# Shaping a nanobody against FlaF

The target is FlaF, a bacterial regulatory protein of flagellar biosynthesis.

Target sequence: MPANPLDAYQEVEKATLTGRELEASVLMRAAMRLAELRNNWDAPGRESELDDALRYNQRIWTVFQAELLDEENPLPEEIKRNLISLSAFVDRRTFDVMAFPDADKLDILISINKNIAAGLRGEAA

Starting nanobody: EVQLVESGGGLVQAGGSLRLSCAASGSTVSEHPMRWYRQAPGKQRELVASINILGITNYVDSVKGRFTISRDNAENTLYLQMNSLKPEDTAVYYCWDQEATLDGEDYWGQGTQVTVSS

The site is a helical surface with arginines (R55, R59, R92), an acid (D91) and nonpolar side chains (L69, I84, F95, M98). Numbering is sequential along each chain, with no antibody scheme. Every structure and outcome here comes from a prediction model, so real binding may differ. Each round mutates the template, meaning the best nanobody so far.

## Round 1

Q: Is the L54→A + T101→D variant predicted to bind less or more avidly than the template?

A: Less avidly. In CDR2, L54 packs against target Q65, L69 and I84, whereas alanine only grazes L69. In CDR3, D101 trades a backbone hydrogen bond to target R59 for salt bridges with R55 and R59, while binder L102 leaves target I60. Lost packing may outweigh the new charge pairs.

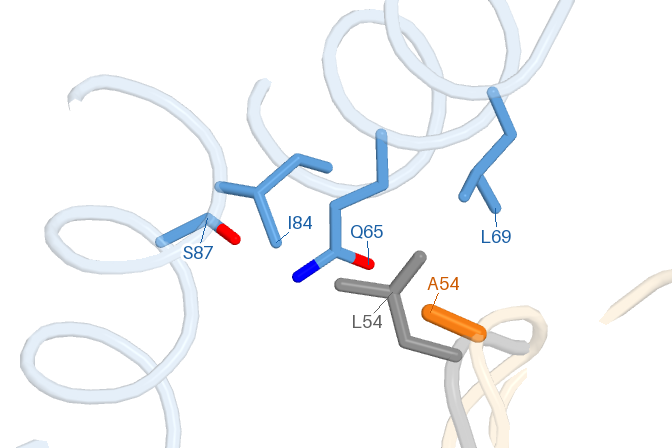
L54→A beside target Q65, L69, I84 and S87, with the old side chain gray, the new orange and target residues blue. Here and below, any dashes link polar atoms that lie close in one sampled model; the discussion ignores those that don't recur across predictions.

## Round 2

Q: Is predicted binding lost with L54→N + N58→L?

A: Yes, it declines sharply, and the model cannot place the nanobody reliably. The pair removes leucine's nonpolar bulk and N58's hydrogen bonds to target D91 and R92. Either could be responsible.

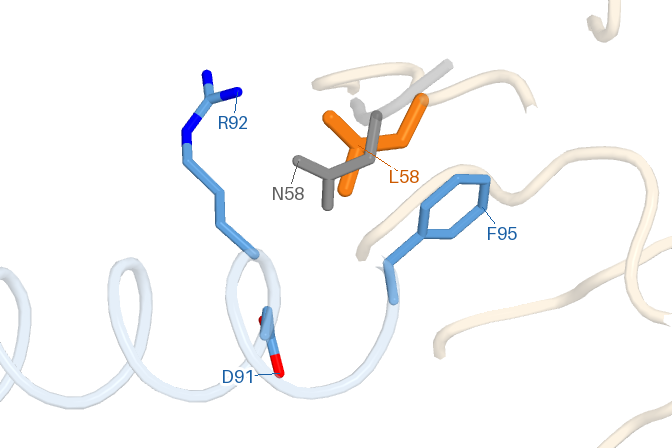
N58→L beside target D91, R92 and F95.

## Round 3

Q: Would I53→S strengthen the modelled grip?

A: No, it weakens it greatly. This CDR2 isoleucine rests on target T62, Q65 and A66. Serine offers a hydrogen bond to Q65, apparently poor compensation for that packing.

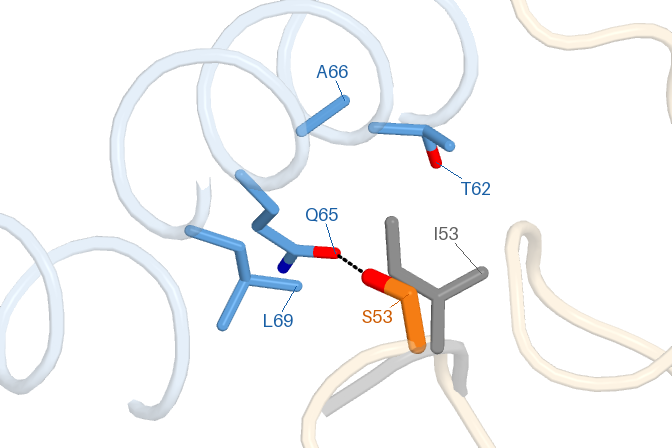
I53→S beside target T62, Q65, A66 and L69.

## Round 4

Q: Should we expect D106→S to bind less or more avidly?

A: About equally, so the template stays. CDR3's salt bridges to target R55 and R59 become a hydrogen bond to R55. Binder L102 gains a backbone hydrogen bond to R59 and packing on V63, perhaps offsetting the loss.

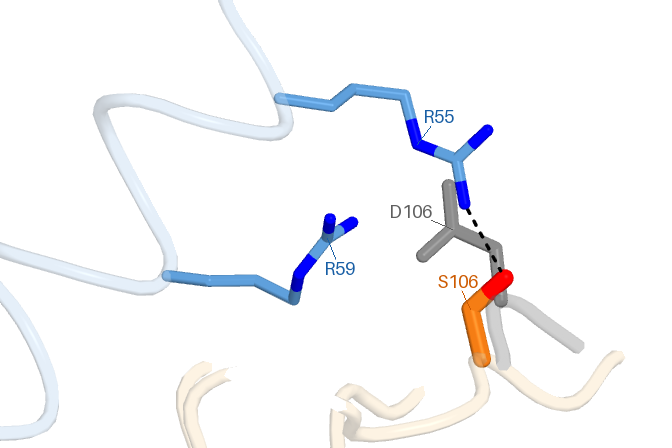
D106→S beside target R55 and R59.

## Round 5

Q: Does computed binding fall with I53→F + L54→N?

A: Yes, steeply, and no trustworthy pose emerges. Both aliphatic side chains around target Q65 are replaced, one by a rigid ring and one by a polar amide, so their effects cannot be separated.

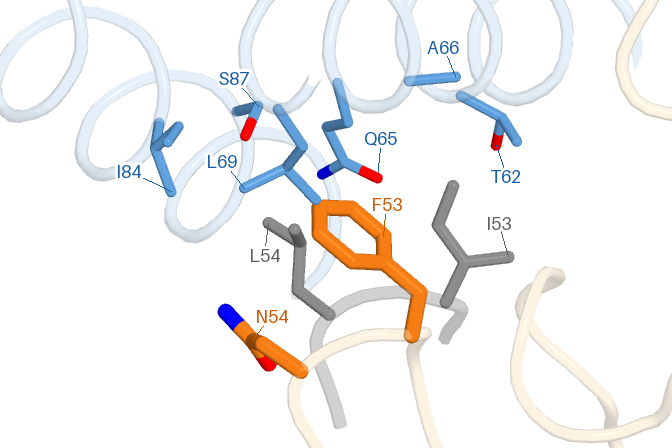
I53→F + L54→N beside target T62, Q65, A66, L69 and I84.

## Round 6

Q: Would E105→D tighten the predicted hold?

A: No, it stays roughly where it was, and we keep the template. Either acid at this CDR3 position merely brushes target R59, so shortening it changes little.

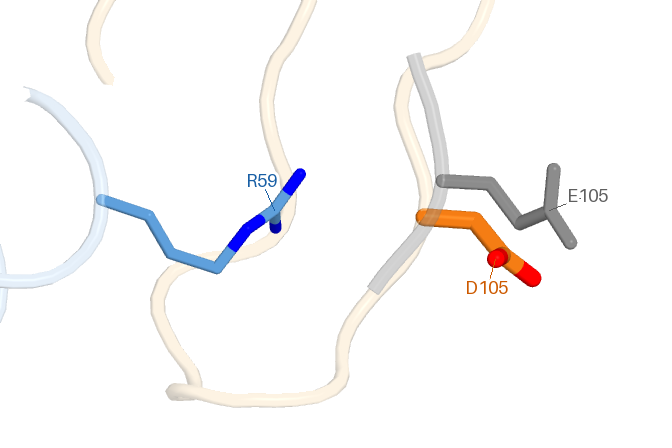
E105→D beside target R59.

## Round 7

Q: Can you tell me whether I53→H + Y59→M is predicted to bind less or more avidly?

A: Far less avidly, with the pose left uncertain. In the template, I53 packs on target T62, Q65 and A66, while binder Y59 hardly reaches F95. The polar histidine is therefore the likelier cause, though this pair cannot prove it.

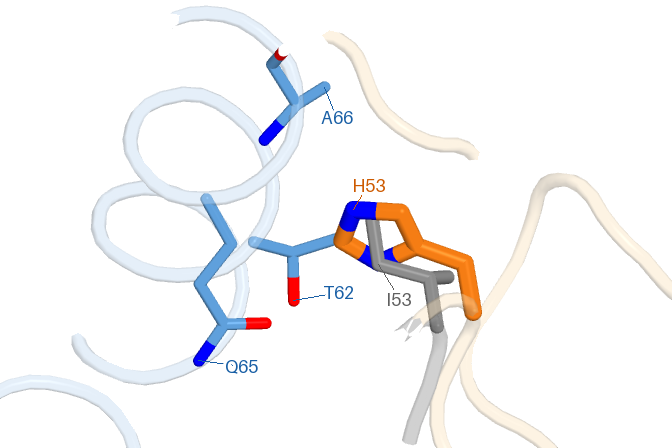
I53→H beside target T62, Q65 and A66.

## Round 8

Q: Is modelled binding lost with I56→D?

A: No, it is gained, and this becomes the template. The CDR2 isoleucine packs on target A88, whereas aspartate sits near the like-charged D91. That would ordinarily repel, so the contacts do not explain the gain.

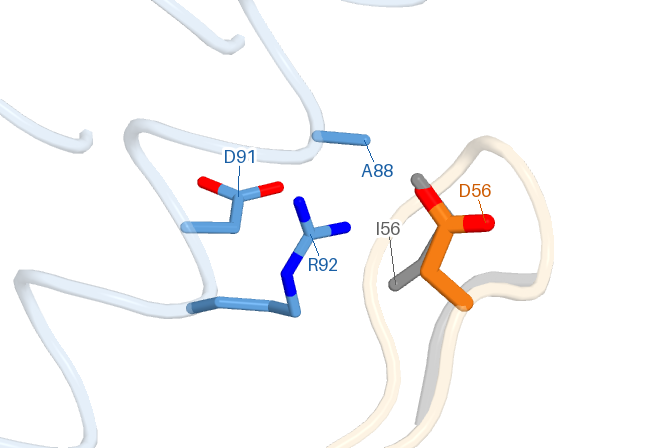
I56→D beside target A88, D91 and R92.

## Round 9

Q: Would D103→E strengthen the computed grip?

A: No, it is about unchanged, and the template stands. The CDR3 aspartate only skims target R59, and the longer glutamate finds no lasting partner.

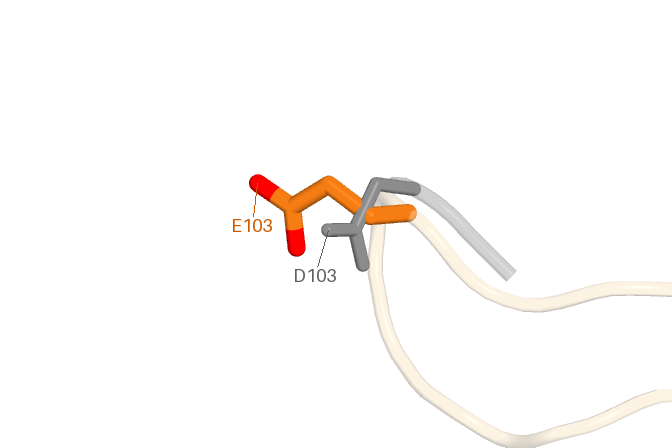
D103→E, with no target residue near enough to draw.

## Round 10

Q: Does the model have P33→L binding less or more avidly?

A: More avidly, so we carry it forward. In CDR1, proline packs on target T62, while leucine packs on Q58. Its longer, more flexible side chain may fit this stretch of helix better.

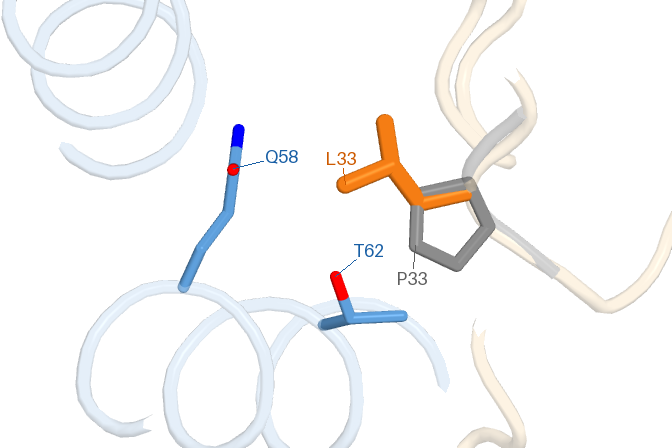
P33→L beside target Q58 and T62.

## Round 11

Q: Does predicted binding suffer with N58→M + Y59→V?

A: No, it improves, and both mutations join the template. Binder N58 by now simply packs on target R92 and F95; methionine covers these and D91 too. Valine, like tyrosine, scarcely meets F95. Binder L54 also gains target A88, and L102 gains V63. Methionine's pliable nonpolar chain plausibly helps, but neither mutation is tested alone.

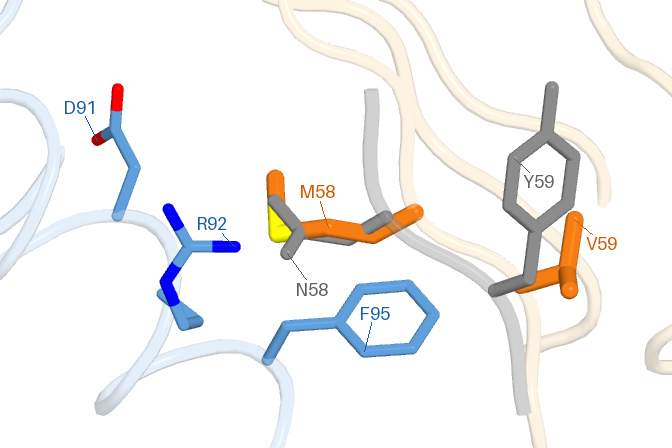
N58→M + Y59→V beside target D91, R92 and F95.

## Round 12

Q: Would G104→M firm up the modelled grip?

A: No, it weakens it. Glycine's backbone hydrogen bond to target R59 disappears, and methionine makes no stable contact. Binder W96 and Q98 let go of target R55 as Q98 picks up T62, and L102 shifts from I60 to R59. A bulky side chain here seems to rearrange CDR3.

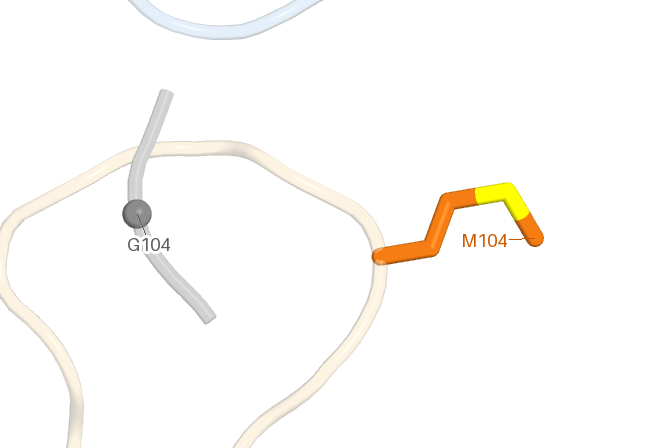
G104→M, with the old binder laid onto the new pose and no target residue near enough to draw.

## Round 13

Q: Is L102→Y + G104→Y expected to bind less or more avidly?

A: Much less avidly. L102 nestles among target L22, I60 and V63, but tyrosine there only brushes R59. Y104 packs on R59 in place of glycine's hydrogen bond, and binder W96 and Q98 again lose R55. The two rings together probably distort the loop.

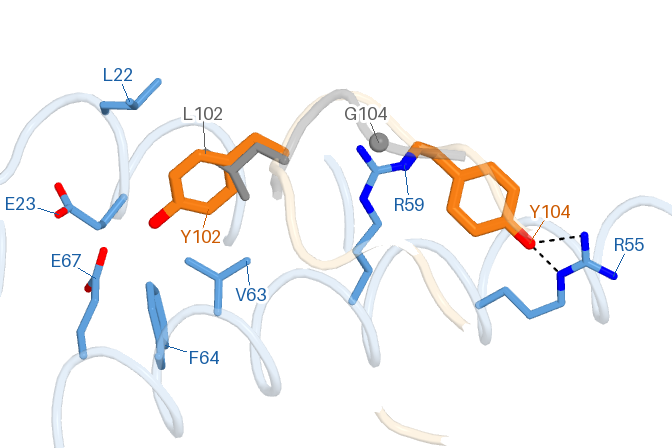
L102→Y + G104→Y beside target L22, R55, R59 and V63.

## Round 14

Q: Is computed binding lost with L54→Y?

A: Yes, it declines. Tyrosine keeps leucine's packing on target Q65, L69, I84 and A88 and adds a hydrogen bond to S87. Binder Q98 gains one to target T62, but I53 loses its packing there. The larger ring may nudge its neighbour out of place.

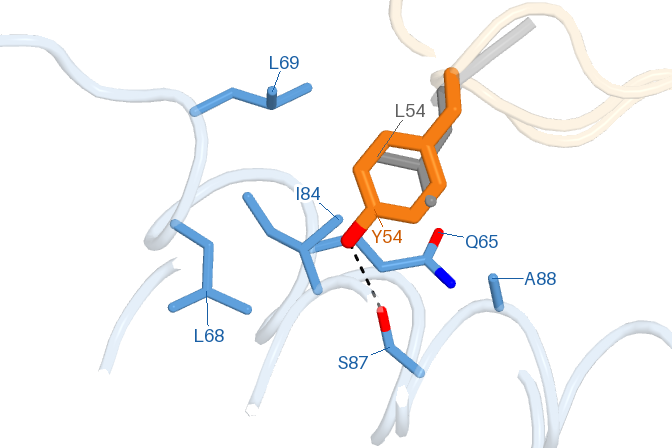
L54→Y beside target Q65, L69, I84, S87 and A88.

## Round 15

Q: Would L54→N + M58→L strengthen the predicted grip?

A: No, it weakens it drastically. Neither new residue holds a consistent contact, leaving the target patches around L69 and F95 without these partners, and binder W96 slips off R55. Every variant containing N54 fares very poorly, but each carries a second mutation.

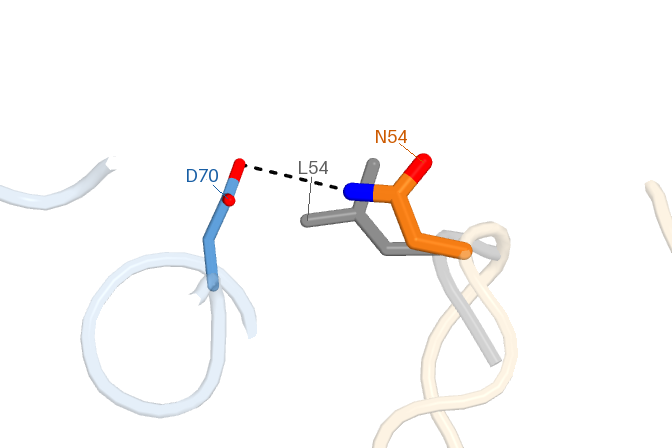
L54→N near target D70, with the old binder laid onto the new pose.

## Round 16

Q: Is T101→D predicted to bind less or more avidly?

A: About equally, so it is not kept. Both residues hydrogen-bond to target R59 through the backbone, which may make the side chain secondary. Binder N52 gains packing on target D91. This points toward L54→A as the liability in round 1, although the template has since changed.

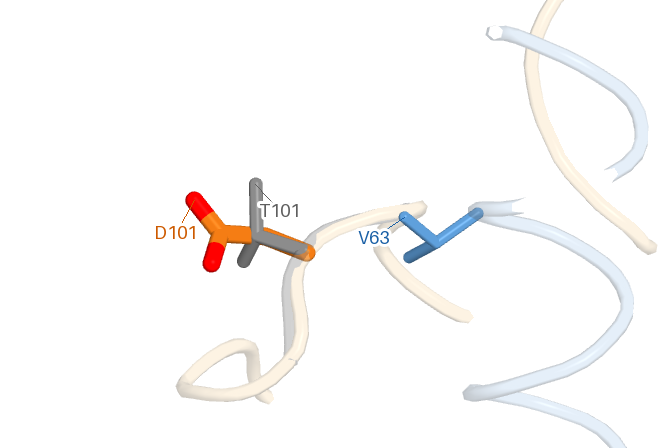
T101→D beside target V63.

## Round 17

Q: Does modelled binding drop with H32→S + L54→S?

A: Yes, it drops. CDR1 position 32 has no regular partner before or after, whereas S54 gives up leucine's packing and barely reaches target L69. That loss is the likelier cause, despite a new backbone hydrogen bond from binder E105 to target R59.

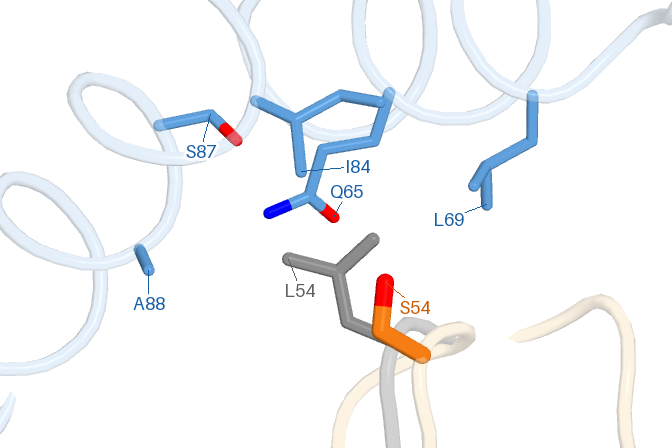
L54→S beside target Q65, L69, I84 and A88.

## Round 18

Q: Would L102→A improve the expected grip?

A: No, it loosens it. Alanine appears too short to fill the nonpolar patch of target L22, I60 and V63, and only grazes Y56, R59 and V63. Binder T101 also loses its backbone hydrogen bond to R59.

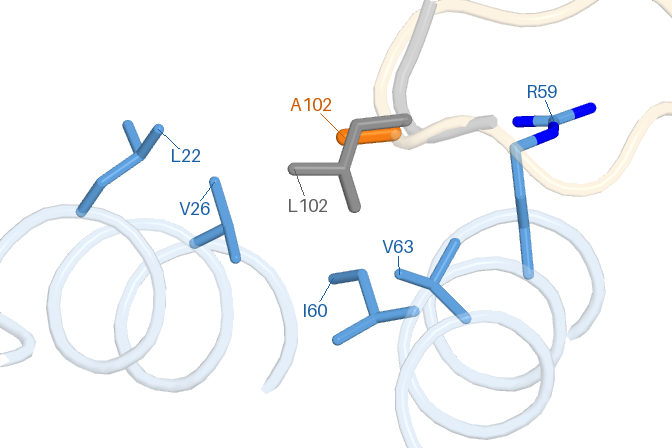
L102→A beside target L22, V26, R59, I60 and V63.

## The resulting design

The best design comes from round 11 and carries P33→L + I56→D + N58→M + Y59→V. It is predicted to bind far better than the starting nanobody, with a confidently modelled interface.

Final sequence: EVQLVESGGGLVQAGGSLRLSCAASGSTVSEHLMRWYRQAPGKQRELVASINILGDTMVVDSVKGRFTISRDNAENTLYLQMNSLKPEDTAVYYCWDQEATLDGEDYWGQGTQVTVSS

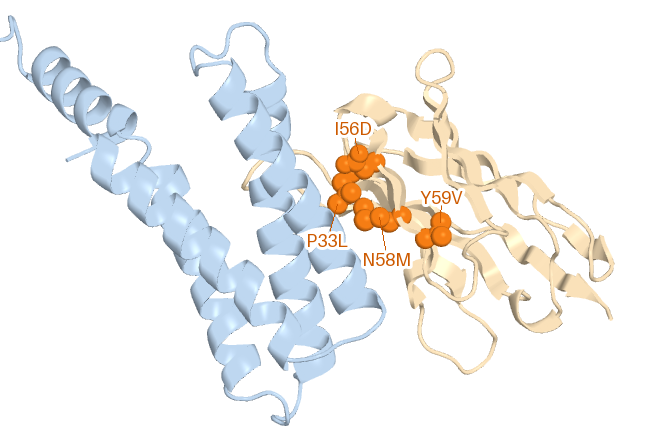
The final complex, with the target pale blue, the binder pale orange and side chains that differ from the start as orange spheres.

## What FlaF wants from a binder

The predictions favor medium-sized nonpolar side chains on this helical surface: binder I53 against target T62, Q65 and A66; L54 against L69, I84 and A88; L102 against L22, I60 and V63; and L33 against Q58. They also favor M58 over target D91, R92 and F95, judged together with V59, and aspartate at binder 56, for reasons that remain unclear.

Around target R55 and R59, they favor a CDR3 that retains G104 and its backbone hydrogen bonds, while the tested changes at binder 101, 103, 105 and 106 individually matter little. Binder R35 and N52 hydrogen-bond to target Q58 and D91, and L47, S50 and V60 cover F95, though none of these is varied.

The predictions argue against small, polar or aromatic replacements at binder 53, 54 and 102, and against bulk at 104. At 53 and 54, an added hydrogen bond does not make up for disturbed packing.